Designing an antibody Fv against a rice acyl-CoA-binding domain

The surface this antibody covers is mostly helical, with hydrophobic side chains lying among lysines, arginines and other polar residues, and a nonpolar patch on an adjoining loop. It belongs to the ACB domain of acyl-CoA-binding domain-containing protein 3 from Oryza sativa subsp. japonica. All structures and binding outcomes here are computed predictions, untested by experiment.

Target sequence: LQEDFEEYAEKVKTLPESTSNEDKLILYGLYKQATVGDVNTSRPGIFAQRDRAKWDAWKAVEGKSKEEAMSDYITKVKQLQEEAAA

Starting Fv: VH: EVQLVESGGGLVQPGGSLRLSCAASGFTFDFDETNWVRQAPGKGLEWVGEISNYLGSITTHYAESVKGRFTISRDDSKNSLYLQMNSLKTEDTAVYYCARIQWTIDWGFTFTQVSAPWGQGTTVTVSS VL: DIVMTQTPLSLSVTPGQPASISCKSSQSLLSDDGTNDLNWVLQKPGQSPQRLIYEATNRDSGVPDRFSGSGSGTDFTLKISRVEAEDVGVYYCMQILSILTFGQGTKLEIK

Co-folded model of the target and the binder:
């Protein structure tokens, strides 16, 4: 699983630049949950909207095991690869 | 490319109202910040306010000098933003620009600027 | 608000000579992502502002390589290696870490 996760963390770079920021944030949240675990910081202030978006994406996957997050990350990358090929 | 066109400027008396428009064209990302920036004759640039869109989450912020008098809104069906200016003062006389920053996230999960267009400006004159 | 201080406020430069503009912020412009949230814009006579440099060091598309940005944190510099007549106008640094604030502007003239 760890090796597959690392493989797909590299393969994600082959996705088109038109990939939405929403999908990139989903991948970010899963990546943080897989590598760090549950969100461990306070929500950024209202003027830090970009930082808040990343924090919210990580918070949204709070409670997943690192293994679940790795598996979901790989699945999401595969899904986006299939959508790009269509 | 994103292009911005302001309109709605004109001559108005102190205490009057005016509504400026900022029409956007071109593709948009799901992360943008649009700012109203003004420039008094012979002066530098001064921020007036912003409206941000982060995945449909809309926020506004205003310079202290215009709080309570100016309101920024958006109409996504017309791809336009508006600056409603009430209780205008002579010190509000300026060229008003809209300026947008469009963001993307790279694969290192860092925000980077895709584009930062400025409109041509629209002139507001507040005079007796 | 983050205060932006530009020096000098005016430059008069012989064509072909270098120019340098300093911009200092009242607090660090490094984002949590590690990028410097500092842009340089140029307002040519009779025109609206346009971006020259983003994230302190990156030239915008179509900007000649004689323009370069440097610095990090609170201290930033815009350099023009060889000033040309088309470079005249007012240069502003602007920070985008929080609500936008601008330096006072530096007017560049050819002497």
């Amino acid at each position: 699983l760890q090796e597959d996760f690392e493989e797909y963390a590299e393969k994600v770079k082959t996705l088109p630049e038109s990939t939405s920021n929403e999908d990139k944030l989903i991948l970010y949240g899963l990546y943080k949950q897989a590598t760090v675990g549950d969100v461990n910081t306070s929500r950024p202030g209202i003027f830090a909207q970009r930082d808040r978006a990343k924090w919210d994406a990580w918070k949204a996957v709070e409670g997943k095991s690192k293994e679940e997050a790795m598996s979901d990350y790989i699945t999401k990358v595969k899904q986006l690869q299939e959508e790009a090929a269509a | 490319e994103v292009q911005l066109v302001e309109s709605g400027g004109g001559l108005v008396q102190p205490g009057g109202s005016l509504r400026l428009s900022c029409a956007a064209s071109g593709f948009t990302f799901d992360f943008d910040e649009t700012n109203w920036v003004r420039q008094a004759p012979g002066k530098g640039l001064e921020w007036v306010g912003e409206i941000s869109n982060y995945l449909g989450s809309i926020t506004t912020h205003y310079a202290e000098s215009v709080k309570g008098r100016f309101t920024i809104s958006r109409d996504d069906s017309k791809n336009s933003l508006y600056l409603q200016m009430n209780s205008l003062k002579t010190e509000d006389t300026a060229v008003y620009y809209c300026a947008r920053i469009q963001w993307t996230i790279d694969w290192g999960f860092t925000f980077t600027q895709v584009s930062a267009p400025w409109g041509q400006g629209t002139t507001v004159t507040v005079s007796s | 608000d983050i205060v932006m201080t530009q020096t000098p406020l005016s430059l008069s430069v012989t064509p072909g000579q270098p120019a340098s503009i300093s911009c200092k912020s009242s607090q660090s412009l490094l984002s949590d992502d590690g990028t410097n949230d500092l842009n340089w814009v140029l307002q040519k006579p009779g025109q609206s502002p346009q971006r020259l440099i983003y994230e302190a060091t990156n030239r915008d598309s179509g900007v000649p390589d004689r323009f370069s940005g440097s610095g990090s944190g609170t201290d930033f510099t815009l350099k023009i290696s060889r000033v040309e007549a088309e470079d005249v106008g007012v240069y502003y640094c602007m920070q985008i870490l929080s609500i936008l604030t601008f330096g006072q502007g530096t007017k560049l003239e050819i002497k």

Antibody residues are marked HC (heavy chain) or LC (light chain), and unmarked residues are the target's. Numbering runs sequentially along each chain. Each variant is made from, and compared with, the working design, meaning the best so far.

HC I105V/W107L, in CDR-H3, ranks lower than the starting design. HC Val105 keeps the backbone hydrogen bonds to Asn21 and Lys24 but no longer packs against Asn21. HC Trp107 spreads across Val12, Lys13, Leu15, Thr19, Lys24 and Leu27, whereas leucine here reaches only Val12 and Lys13. The reduced coverage may explain the loss.

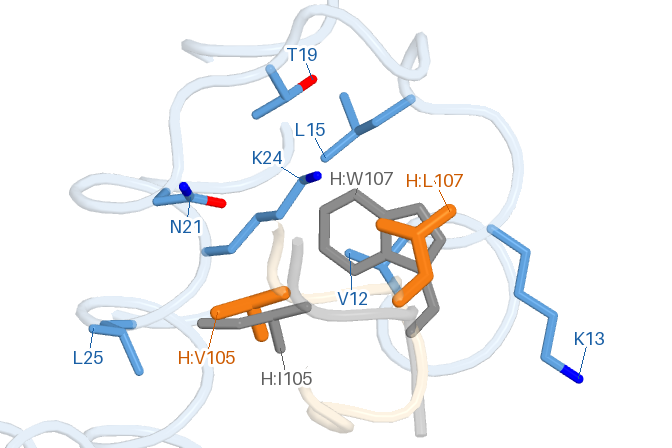
HC I105V/W107L near Val12, Leu15, Asn21 and Lys24, with old side chains gray, new ones orange and target residues blue. The close-ups each come from a single predicted structure, whose polar contacts are dashed; a bond that most other predictions lack is treated as absent in the text.

HC W107I with LC I96Y is a poorer predicted binder. HC Ile107 likewise touches only Val12 and Lys13, and HC Asp30 loses a hydrogen bond to Asn21. LC Tyr96 preserves the backbone hydrogen bond to Arg50, so the visible losses lie on the heavy chain.

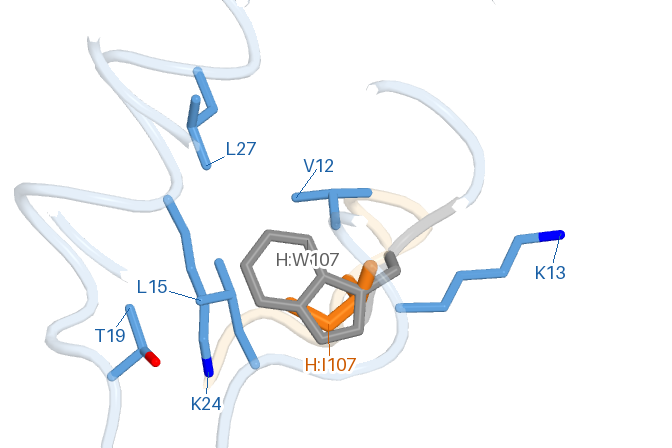
HC W107I with Val12, Lys13, Leu15, Thr19, Lys24 and Leu27.

With HC I105D/F111D, predicted affinity falls sharply. HC Ile105 normally rests against Asn21, Lys24 and Leu25, and HC Phe111 against Arg50 and Lys54. The variant cannot be placed reliably, so its contacts are unknown. Lysine and arginine have hydrocarbon stems as well as charges, and these may suit nonpolar partners better than short carboxylates.

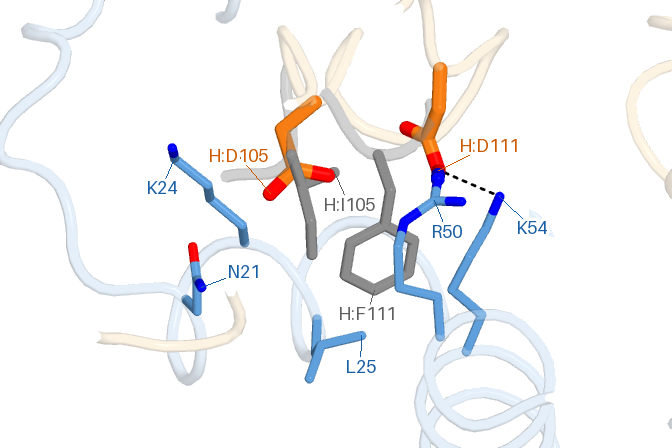
HC I105D/F111D with Asn21, Lys24, Leu25, Arg50 and Lys54.

HC F31A/W107L with LC S31N brings a large predicted loss. Alanine at HC 31 keeps Asn21 but gives up Leu25 and Ala53, while HC Leu107 again retreats to Val12 and Lys13. LC Asn31 only grazes Arg50 and Asp51. Thinning the packing in both heavy-chain loops at once is a plausible cause.

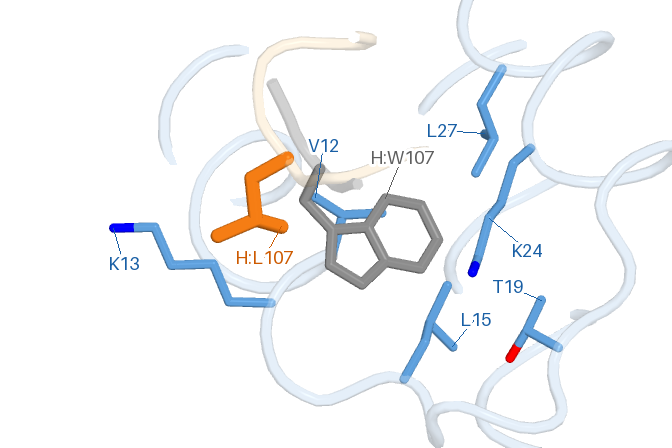
HC W107L beside Val12, Lys13, Leu15 and Lys24.

HC Y54V/T104W/W107Q ranks lower. Where HC Tyr54 lies against Gln49 and Arg50, valine just brushes Gln49. Tryptophan at HC 104 trades threonine's hydrogen bonds to Asn21 and Lys24 for contact with Glu17. HC Gln107 bonds to the backbone of Leu15 and Pro16, which apparently does not compensate.

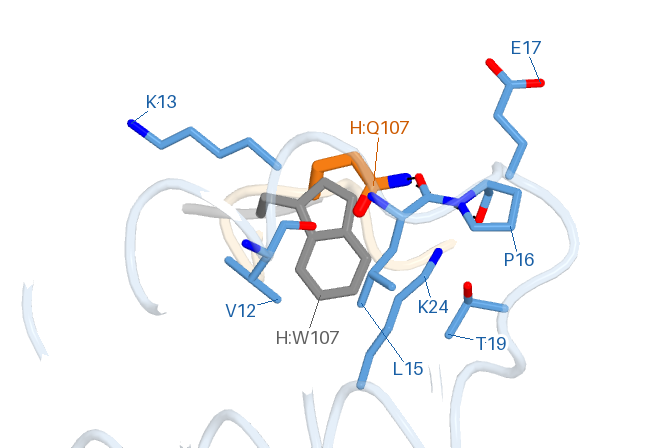
HC W107Q with Lys13, Leu15, Pro16 and neighboring target residues.

HC I105Y/W107E is a much poorer predicted binder. HC Tyr105 reaches Val12, Leu27 and Tyr28, but the backbone hydrogen bonds to Asn21 and Lys24 disappear, and HC Glu107 touches only Lys13. The antibody shifts on the target, and HC Trp103 and HC Thr104 also lose their bonds to Asn21. The added bulk, the new charge or both probably unseat the loop.

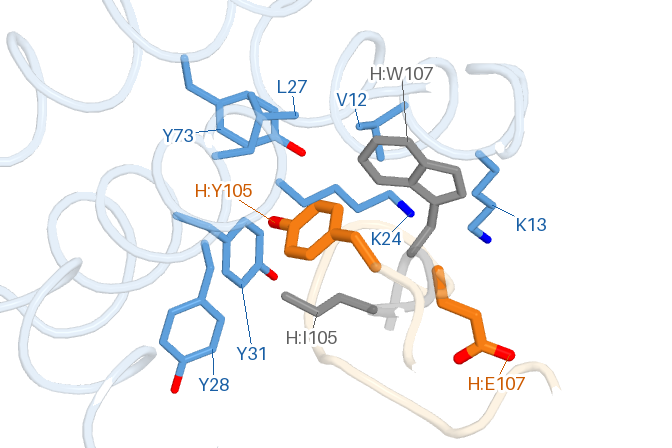
HC I105Y/W107E with Val12, Lys13, Lys24, Leu27 and Tyr28.

HC F31N is predicted to be harmless, ranking about level, and is not kept. Asparagine holds on to Asn21 while releasing Leu25 and Ala53. Meanwhile HC Tyr54 picks up Ala53, and HC Glu33 forms a salt bridge with Arg50. Because this replacement comes alone, it suggests that the ring at HC 31 is dispensable.

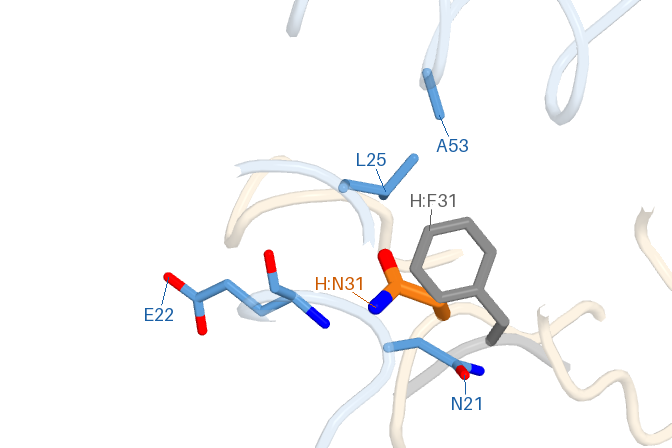
HC F31N with Asn21, Glu22, Leu25 and Ala53.

For HC W103D/F109L, the predicted loss is large. HC Asp103 gains a salt bridge to Arg50 but lacks tryptophan's backbone hydrogen bond to Asn21. HC Leu109 keeps Tyr28 and Tyr31, losing Leu27 and the backbone bond to Lys54. Backbone bonds from HC Ile105 to Asn21 and LC Ile96 to Arg50 also go. A new charge pair seems a poor exchange for this network.

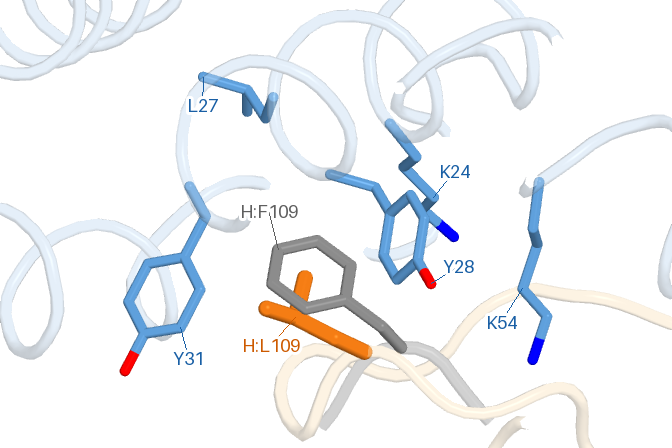
HC F109L with Lys24, Leu27, Tyr28, Tyr31 and Lys54.

HC S57D with LC S98R ranks slightly higher and becomes the working design. Neither serine has a stable target contact, nor does HC Asp57 here. LC Arg98, however, settles against Phe47, and HC Thr59 gains a hydrogen bond to Gln49. Arginine often pairs well with aromatic rings, though either new contact could account for the gain.

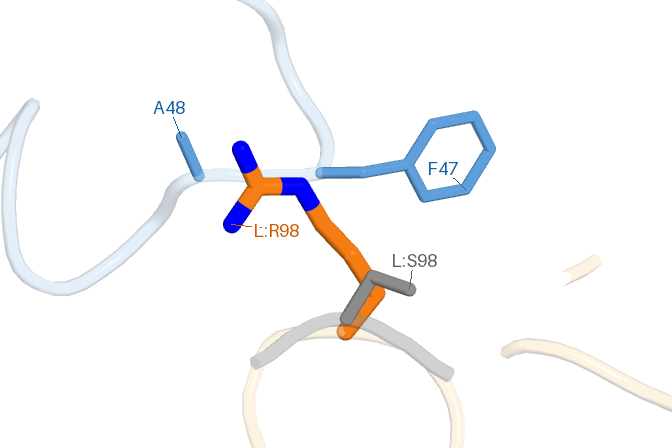
LC S98R with Phe47 and Ala48.

HC Y54F/W107L gives a slight predicted gain, and both replacements are carried forward. HC Phe54 adds Ala53 to its contacts with Gln49 and Arg50, and HC Asp57 forms a salt bridge with Arg52. This time HC Leu107 sits against Leu15 and Lys24, although HC Trp103 and HC Thr104 lose hydrogen bonds to Asn21 and Lys24, respectively. The same leucine appears in earlier losing variants, so its effect may depend on its companions, or the CDR-H2 gains may outweigh its cost.

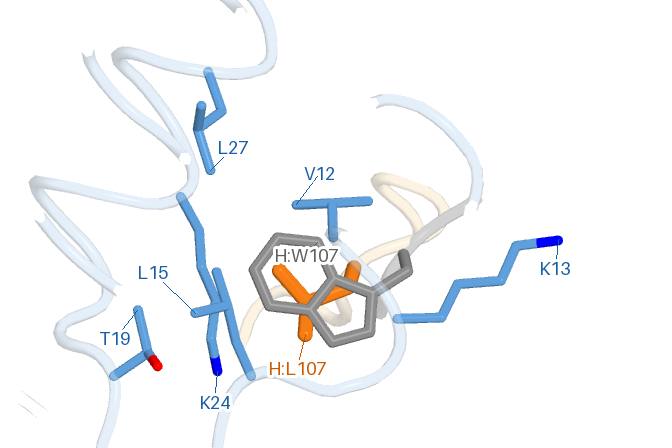
HC W107L among Val12, Lys13, Leu15, Thr19, Lys24 and Leu27.

With HC F31L, predicted affinity rises slightly, and the replacement joins the working design. Leucine retains Asn21 and leaves Leu25, which HC Ile105 now touches again. The smaller side chain may give CDR-H3 room to settle.

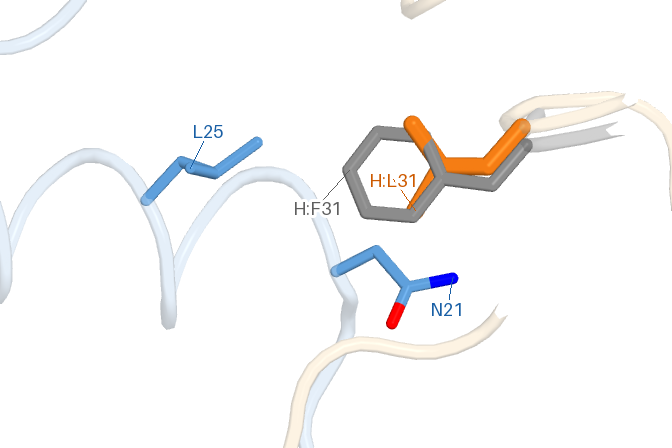
HC F31L with Asn21 and Leu25.

HC S52H/F54T/T59L is predicted to be harmful. HC His52 and HC Thr54 both gain hydrogen bonds to Gln49, but the ring's contact with Arg50 is lost. HC Leu59 gives up threonine's bond to Gln49 and only skims Ile46 and Arg52, while HC Asp57 loses a salt bridge to Arg43. The extra hydrogen bonding apparently cannot replace the lost packing and charge pairing.

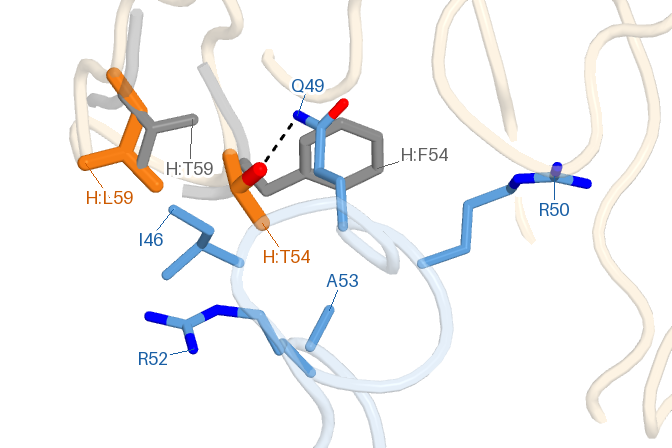
HC F54T/T59L with Ile46, Gln49, Arg50, Arg52 and Ala53.

HC S52A/N53D with LC I96V is a slightly better predicted binder and becomes the working design. The replaced positions offer little explanation: HC 52 still touches Gln49, HC 53 still has no stable contact, and LC 96 keeps its backbone bond to Arg50. A new backbone hydrogen bond from neighboring LC Leu97 to Arg50 may contribute.

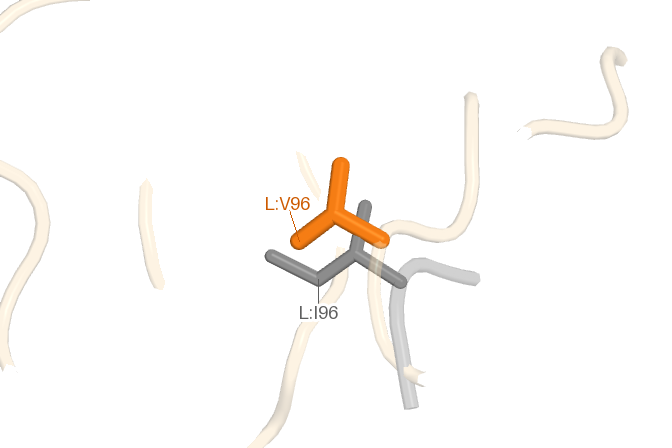
LC I96V, with no target residue near enough to draw.

LC D33R/L97Q/R98V probably ranks lower and is set aside. LC Arg33 turns a salt bridge with Lys54 into a meeting of positive charges, and LC 96 and LC 97 lose their backbone bonds to Arg50. Either could be costly, even though LC Val98 still touches Phe47.

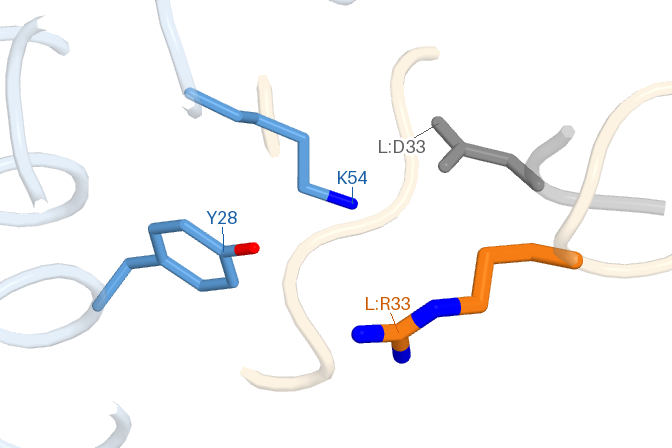
LC D33R with Tyr28 and Lys54.

HC I105V with LC T35K leaves predicted affinity about unchanged and is not adopted. HC Val105 again loses packing against Asn21 while keeping its backbone bonds, and LC 35 has no stable contact before or after. This hints that the first variant's loss owes more to HC W107L, although the backgrounds differ.

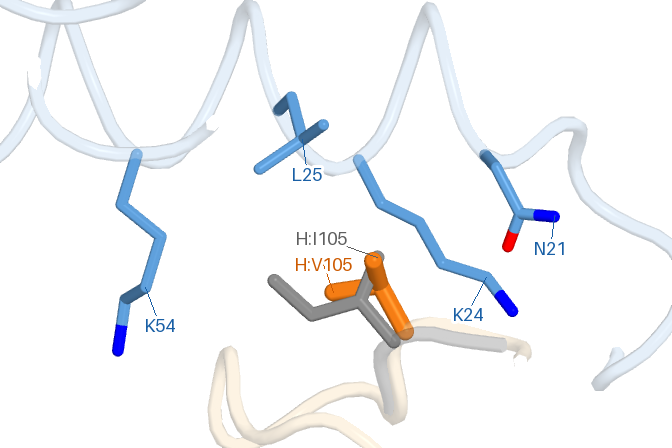
HC I105V with Asn21, Lys24, Leu25 and Lys54.

The best design overall carries HC F31L/S52A/N53D/Y54F/S57D/W107L and LC I96V/S98R. Although each accepted step is slight, it ranks far above the start, and its interface is predicted with confidence.

Final Fv: VH: EVQLVESGGGLVQPGGSLRLSCAASGFTFDLDETNWVRQAPGKGLEWVGEIADFLGDITTHYAESVKGRFTISRDDSKNSLYLQMNSLKTEDTAVYYCARIQWTIDLGFTFTQVSAPWGQGTTVTVSS VL: DIVMTQTPLSLSVTPGQPASISCKSSQSLLSDDGTNDLNWVLQKPGQSPQRLIYEATNRDSGVPDRFSGSGSGTDFTLKISRVEAEDVGVYYCMQVLRILTFGQGTKLEIK

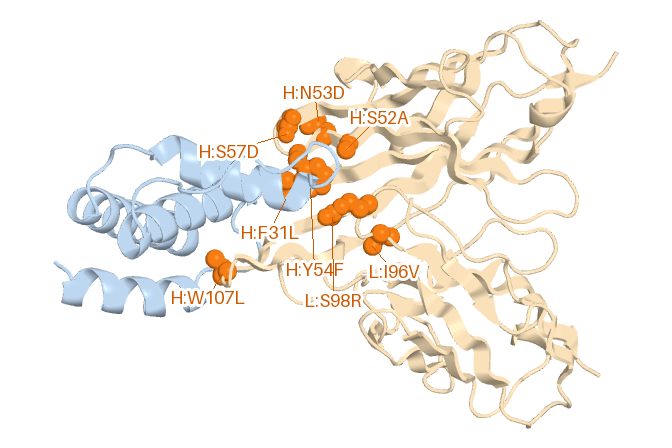
The final complex, with the target pale blue, the binder pale orange and side chains that differ from the start as orange spheres.

Against this target, the predictions favor a CDR-H3 that combines backbone hydrogen bonds with nonpolar packing: isoleucine or valine at HC 105 by Asn21, Lys24 and Leu25, HC Phe109 against Leu27, Tyr28 and Tyr31, and HC Trp103 and HC Phe111 along Arg50. HC 107 suits tryptophan or, in some settings, leucine. Nearby, they favor leucine at HC 31, an aromatic ring at HC 54 and HC Thr59 bonded to Gln49.

They also favor aspartates facing basic residues, with HC 57 near Arg43 and Arg52 and LC 33 near Lys54, and a CDR-L3 that covers Phe47 while offering its backbone to Arg50. Judging from combined replacements, they argue against acidic residues at the packing positions of CDR-H3, a bulky ring at HC 105, small side chains at HC 54 and, probably, a positive charge facing Lys54.